Biochemist: A loop tyrosine, offering both its ring and its backbone, marks the site on our target, a bacterial DUF1203 domain-containing protein.

The target sequence is: MWRRVPGLVVRGHGVASGRKNDPRFPGGTLRMQLPHFRARGLDLSAYYRGTINVCIAPHRYVVRRPRCTFRHVRWHPTEPAEDFSFFDTRLETADGRRYPGLIYYPHPETKPEHVQPPDVLEVLTVFIPGLRYGDPVHLETDPAQLDIVIREAPG

The starting minibinder is: MLSEAVERVVRMMEEGESIFAVFVELRKLPREERKQASRVAQAALIALRKKGLSEEEIREKEVSGLVRYGALFYRLLLGDEEAYDR

This is the structural model for those sequences.
């Protein structure tokens, strides 16, 4: 059963798409990583080569059983190997359209820099024209894969 | 003086409405009114910092009221840019 959590599109580090123009990662980190995921059985060629960063504040998440996990991926000649997990998701834009996709989760314990805050999830899906930073969205998750931890302040 | 529309959105933030509900209404406002609402929320965050709360203590208060939205606005570029970190 899908869980639905409100979210907000936020700016990320820009490294996945290459917008930061870091010379270590020409074309962005995701483009460099895709052949390694494909070699391991996950073909993301239908998706836009960048992530949508979705803030779910004040909530958090807990990893349960990812759809898939790839360990010790050496995707760069000089950067450390990393672990990556992927979770099924749907991104619902404010107009009610739903876009199936994956939550892209580089494991923080193997990621050397650009670790996301604990209330931000990175979404891979098709290019969504007109989606902007600050846009309200909903994120649907499979709680068997990734569980949303609801946080509410007392009064 | 804040307009009635801005005051309504600020009240939604104070009352802990979801980020979806708040930003649906916020995006209907003209740019200058969005900035006003943002400044009100960020002032709550600044007030906590002036009291000497650590960043960890402030993150714990992010679950409630204007501080949550102040922290969100601090992290956001409120503009017309497409979301192409995707």
């Amino acid at each position: 059963m899908w869980r639905r959590v409100p979210g907000l599109v936020v700016r990320g580090h820009g490294v996945a798409s290459g917008r930061k123009n870091d010379p270590r990662f020409p074309g962005g980190t995701l483009r460099m990583q895709l052949p390694h995921f494909r070699a391991r059985g996950l073909d993301l060629s239908a998706y836009y080569r960048g992530t949508i960063n979705v803030c779910i504040a004040p909530h958090r998440y807990v990893v349960r059983r990812p759809r898939c996990t790839f360990r010790h991926v050496r995707w760069h000649p000089t950067e450390p190997a990393e672990d990556f997990s992927f979770f099924d998701t749907r991104l619902e834009t404010a107009d009610g359209r739903r876009y199936p996709g994956l939550i892209y989760y580089p494991h923080p314990e193997t990621k050397p820099e650009h670790v996301q805050p604990p209330d931000v999830l990175e979404v891979l899906t098709v290019f969504i024209p007109g989606l902007r930073y600050g846009d309200p969205v909903h994120l649907e998750t499979d709680p068997a894969q990734l569980d949303i931890v609801i946080r509410e302040a007392p009064g | 003086m804040l307009s009635e529309a801005v005051e309504r959105v600020v009240r939604m933030m104070e009352e802990g409405e979801s980020i979806f509900a708040v930003f649906v209404e916020l995006r209907k406002l003209p740019r200058e009114e969005r900035k006003q609402a943002s400044r009100v929320a960020q002032a709550a965050l600044i007030a906590l910092r002036k009291k000497g709360l650590s960043e960890e203590e402030i993150r714990e208060k992010e679950v409630s009221g204007l501080v949550r939205y102040g922290a969100l606005f601090y992290r956001l570029l409120l503009g017309d840019e497409e979301a192409y970190d995707r």

Structural biologist: That is target Y133, which meets the binder's tail, while binder helices cover the strands around target L8 and P136. All structures and binding outcomes here are computed, not measured. Each mutant is made from, and compared with, the best design so far, the reference.

Biochemist: Do you estimate that R59->Y improves, impairs or maintains binding?

Structural biologist: It likely improves binding, and becomes the reference. The arginine in binder helix 4 has no steady partner. Tyrosine rests against target R60 and hydrogen-bonds to target D119, and removing a positive charge near R60 may also help.

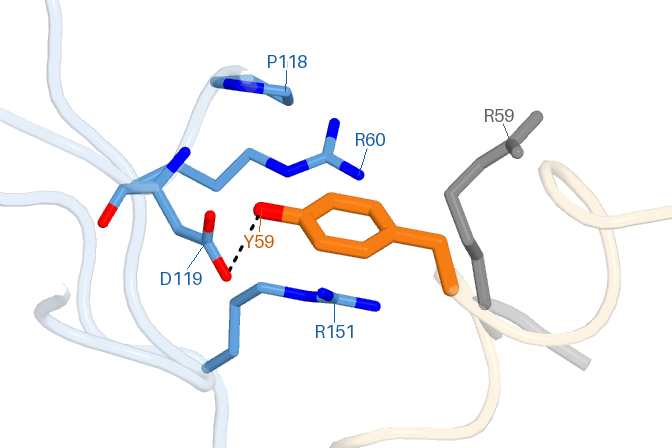
R59->Y near target R60 and D119, with the old side chain gray, the new one orange and target residues blue. Dashes in these pictures mark polar contacts in a single prediction; the text counts only contacts that most of the models share.

Biochemist: Does R68->F strengthen or weaken the complex?

Structural biologist: It is predicted to weaken it, so R68 stays. In binder helix 5, arginine touches target P58, and phenylalanine adds A57 and P154. However, binder I19 loses target L8 and binder F20 loses target A94, which may outweigh that gain.

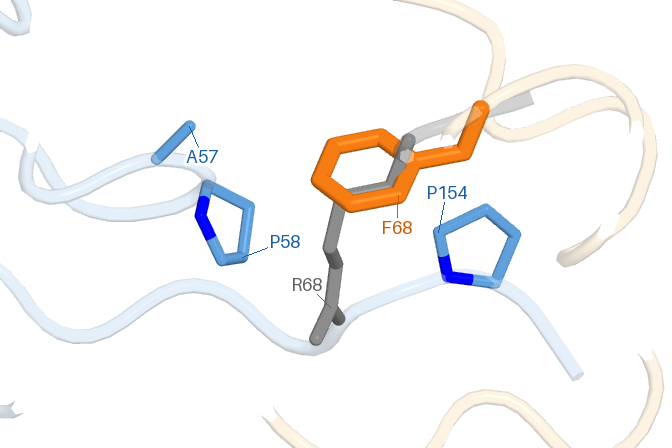
R68->F beside target A57, P58 and P154.

Biochemist: Would switching to R75->L with R86->Y improve our hit?

Structural biologist: No, a large predicted setback. In the reference, binder R75 in helix 5 forms a salt bridge with target D119, and the binder's terminal R86 hydrogen-bonds to target S17 and Y48. The mutant cannot be placed reliably, and neither edit can be blamed alone.

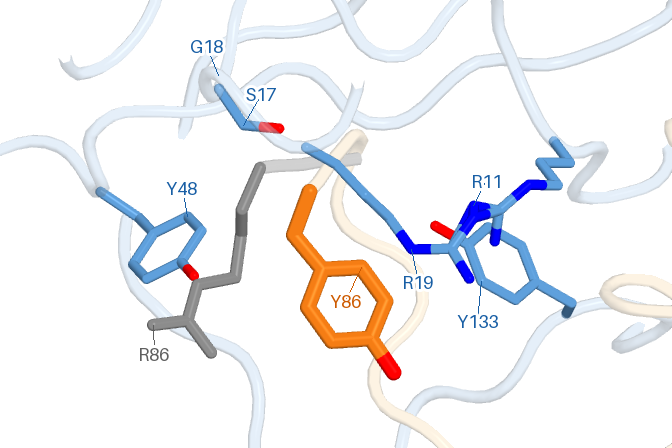
R86->Y with target S17, R19 and Y48.

Biochemist: What is your estimate for Y84->H?

Structural biologist: It likely impairs binding severely. This tyrosine in the binder's tail nestles among target Y48, I52, F127 and I128, hydrogen-bonding to the backbone of V126 and I128. Histidine may not reproduce those bonds, though there is no trustworthy structure to check.

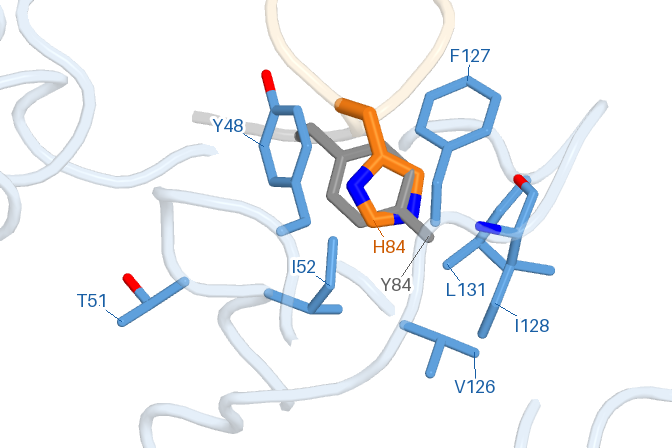
Y84->H among target Y48, I52, V126 and I128.

Biochemist: Do I19->Q and L77->D together strengthen or weaken the complex?

Structural biologist: They strengthen it in the prediction, and both carry forward. In binder helix 2, I19 lies against target P6, G7 and L8, whereas glutamine only grazes the surface. Binder loop residue 77 turns simple contact with target R11 into a salt bridge and gains target Y133. That charge pairing plausibly helps, but the edits are not separated.

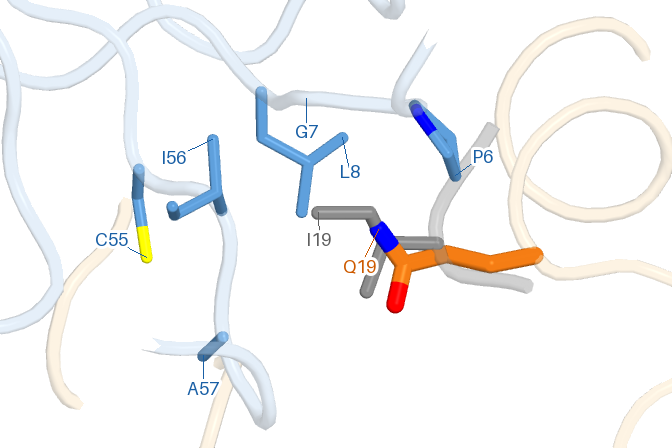
I19->Q near target P6, G7, L8 and A57.

Biochemist: Would Y84->Q improve on this reference?

Structural biologist: Yes, a predicted improvement, and the new reference. Binder Y84 by now touches target Y48 and F127 but lacks its bonds to the V126 and I128 backbone. Glutamine's flexible amide restores them, and binder D85 gains a salt bridge with target R19. Both changes may contribute.

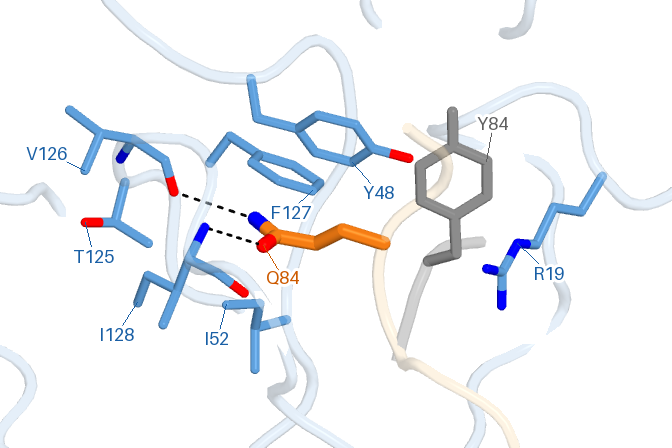
Y84->Q among target Y48, V126, F127 and I128.

Biochemist: How do you expect R68->F with Q84->H to affect binding?

Structural biologist: They likely impair it greatly. Binder R68 now has no steady contact, while phenylalanine reaches target P58, A153 and P154. Histidine occupies glutamine's pocket without its hydrogen bonds to the target backbone. That loss may matter, but either edit could be responsible.

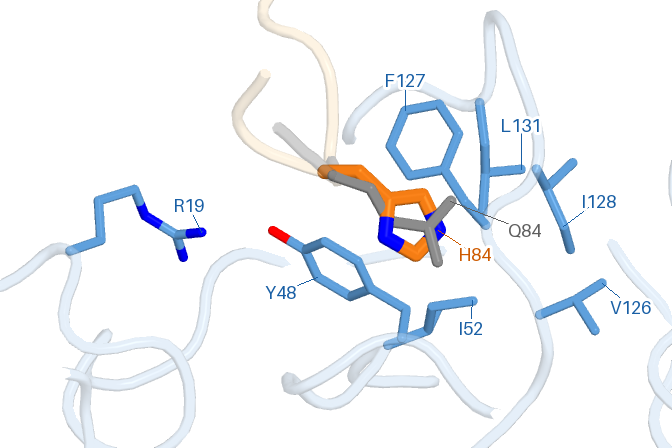
Q84->H among target Y48, I52, F127 and L131.

Biochemist: Does Q84->L make the complex stronger or weaker?

Structural biologist: Much weaker, by prediction, with no dependable binding arrangement. Leucine is close to glutamine in size, but its side chain cannot hydrogen-bond to target V126 and I128, suggesting that hydrophobic bulk is not enough here.

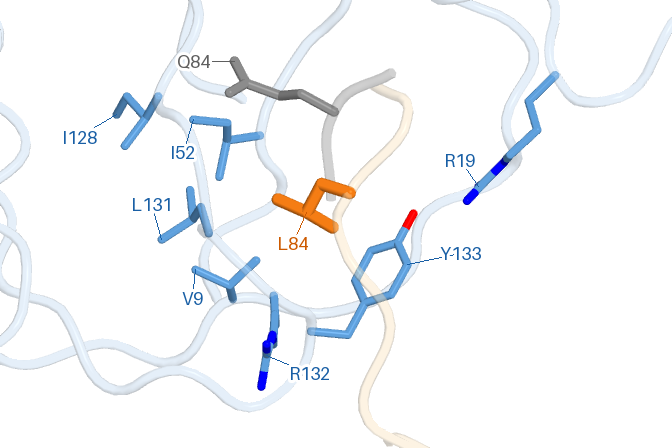
Q84->L near target I52, I128 and L131.

Biochemist: Would adopting V63->R with E82->V improve our hit?

Structural biologist: No, the predicted change is lateral, so the reference stands. Binder V63 in helix 4 has no steady partner, and arginine reaches target A153 and P154 without evident benefit. In the binder's tail, valine keeps glutamate's contact with target G130 and its hydrogen bond to target R19, which uses the binder's backbone.

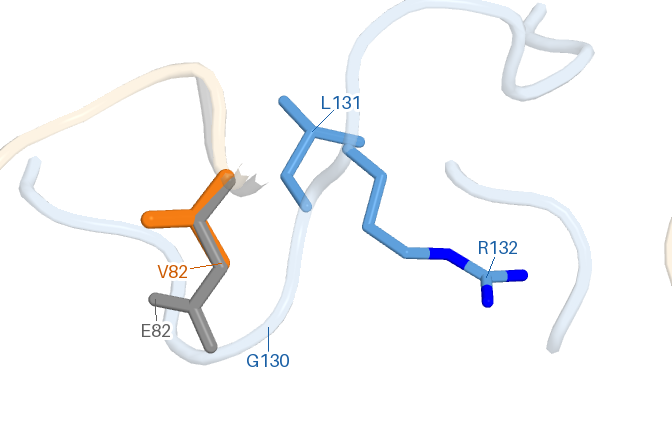
E82->V beside target G130, L131 and R132.

Biochemist: Do F20->Y and D77->L improve, impair or maintain binding?

Structural biologist: They likely impair it sharply. At binder position 20 in helix 2, tyrosine keeps target P136, V137 and H138 but loses A94. Leucine still touches target Y133 but gives up the salt bridge to target R11. Either loss could be costly.

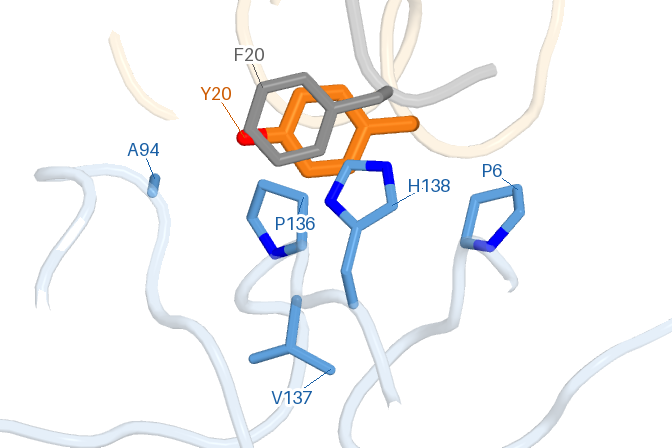
F20->Y with target A94, P136, V137 and H138.

Biochemist: Does L76->I strengthen or weaken the complex?

Structural biologist: It is expected to do neither, so L76 stays. Both side chains reach target L8 from the binder's loop, so this hydrophobic contact seems to tolerate different branching.

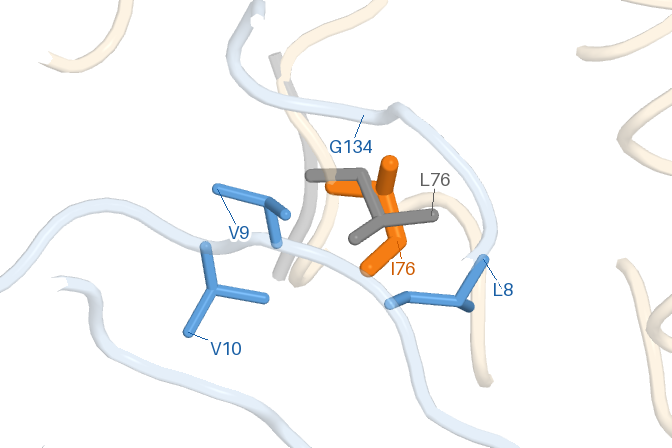
L76->I beside target L8, V9 and V10.

Biochemist: Would trading the reference for D85->Y be a gain?

Structural biologist: No, it is modelled as a sideways step and is not kept. The binder's tail swaps a salt bridge with target R19 for packing against it, and retains its backbone hydrogen bond to target Y48. The ring may compensate for the missing charge.

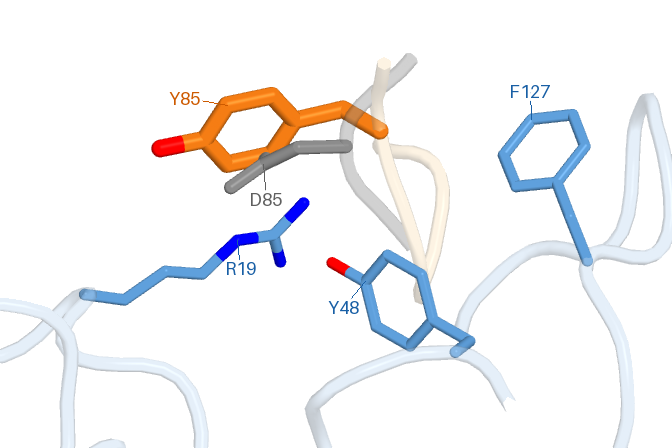
D85->Y near target R19, Y48 and F127.

Biochemist: What is your estimate for R68->F alone on the current reference?

Structural biologist: It likely impairs binding greatly, even with binder Q84 intact. Phenylalanine again meets target P58, A153 and P154, where arginine holds nothing steadily. These contacts do not explain the drop.

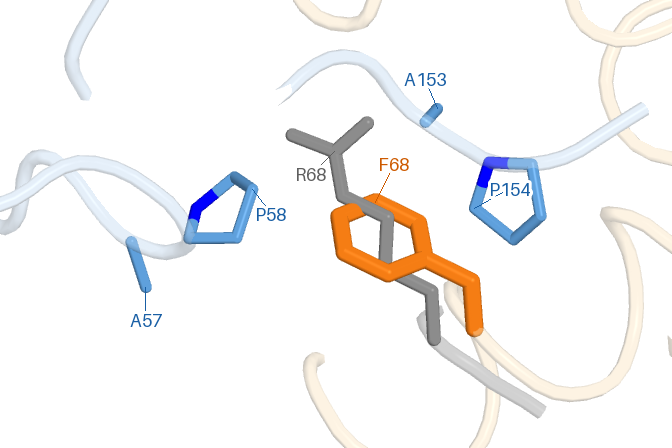
R68->F beside target P58, A153 and P154.

Biochemist: Is the complex stronger or weaker with R75->Y?

Structural biologist: It is predicted to be far weaker. The salt bridge to target D119 disappears, and tyrosine merely brushes target R11. Binder F20, F23 and L72 also each lose a packing partner, so the charge pair may help seat the helices.

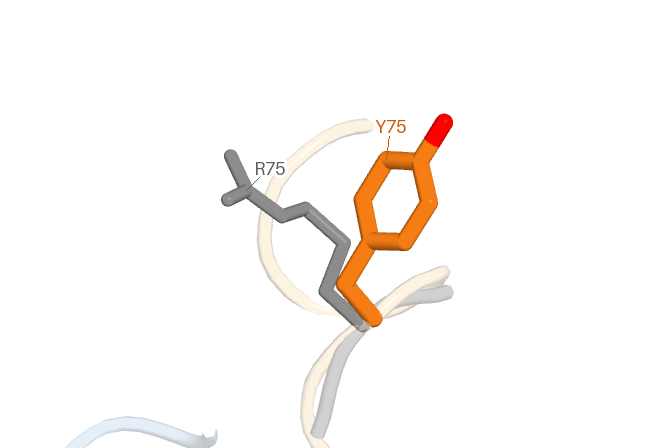
R75->Y, with the old binder laid onto the new pose and no target residue close enough to draw.

Biochemist: Would R31->K give us a better hit?

Structural biologist: No, predicted binding is about the same, and R31 stays. This edit in binder helix 3 conserves the charge, and neither side chain steadily engages the target.

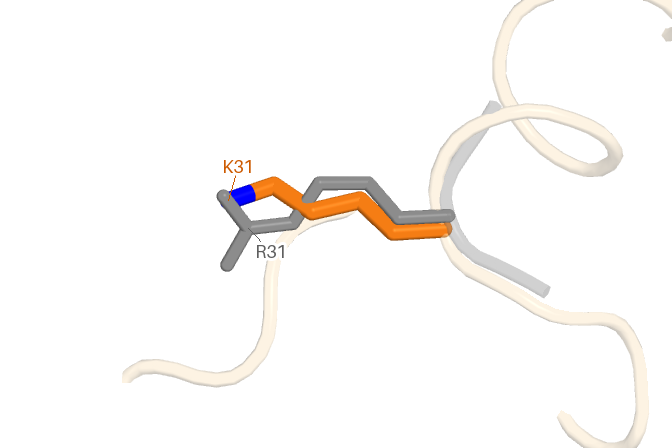
R31->K, with no target residue near enough to draw.

Biochemist: Do R75->M and E82->V improve, impair or maintain binding?

Structural biologist: They likely impair it severely. Methionine touches target V10 and makes a backbone hydrogen bond with target R11, but forfeits the bridge to target D119. Valine keeps the backbone bond to target R19 and loses G130. Since E82->V is tolerated alongside V63->R, suspicion falls on R75->M, though it is not isolated.

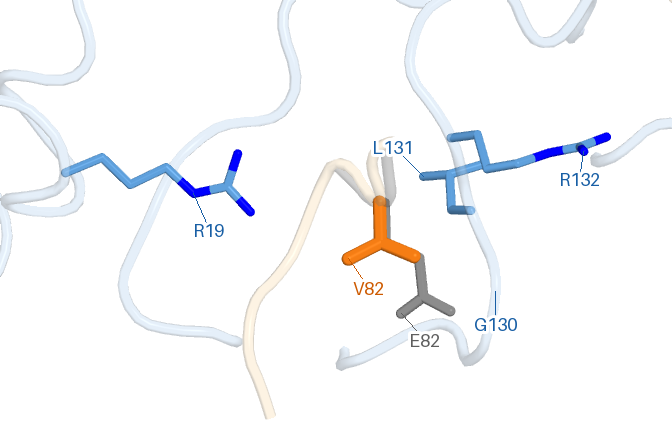
E82->V near target R19, G130 and R132.

Biochemist: Which design is best overall?

Structural biologist: The one carrying I19->Q, R59->Y, L77->D and Y84->Q. It is predicted to bind far better than the start, with a confidently modelled interface.

Its sequence is: MLSEAVERVVRMMEEGESQFAVFVELRKLPREERKQASRVAQAALIALRKKGLSEEEIYEKEVSGLVRYGALFYRLDLGDEEAQDR

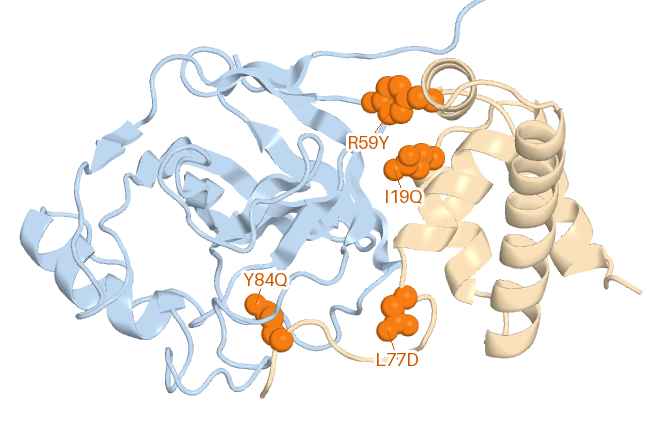
The final complex, with the target pale blue, the binder pale orange and side chains that differ from the start as orange spheres.

Biochemist: So what does this target want from a binder?

Structural biologist: The predictions favor a hydrophobic patch supported by charge pairs. Binder F20, F23, L72 and L76 cover the strands around target L8 and P136. Binder R75 pairs with target D119, and binder D77, favored together with Q19, pairs with target R11. Tyrosine beats arginine at binder position 59, ending up against target R151.

In the tail, binder E81 and A83 bond backbone to backbone with target Y133 and L131, while glutamine at binder position 84 reaches the backbone of target V126 and I128. Binder positions 31, 63, 76, 82 and 85 show some latitude. The predictions argue against histidine or leucine at binder position 84, against replacing binder R75, and against phenylalanine at binder position 68, despite its extra contacts.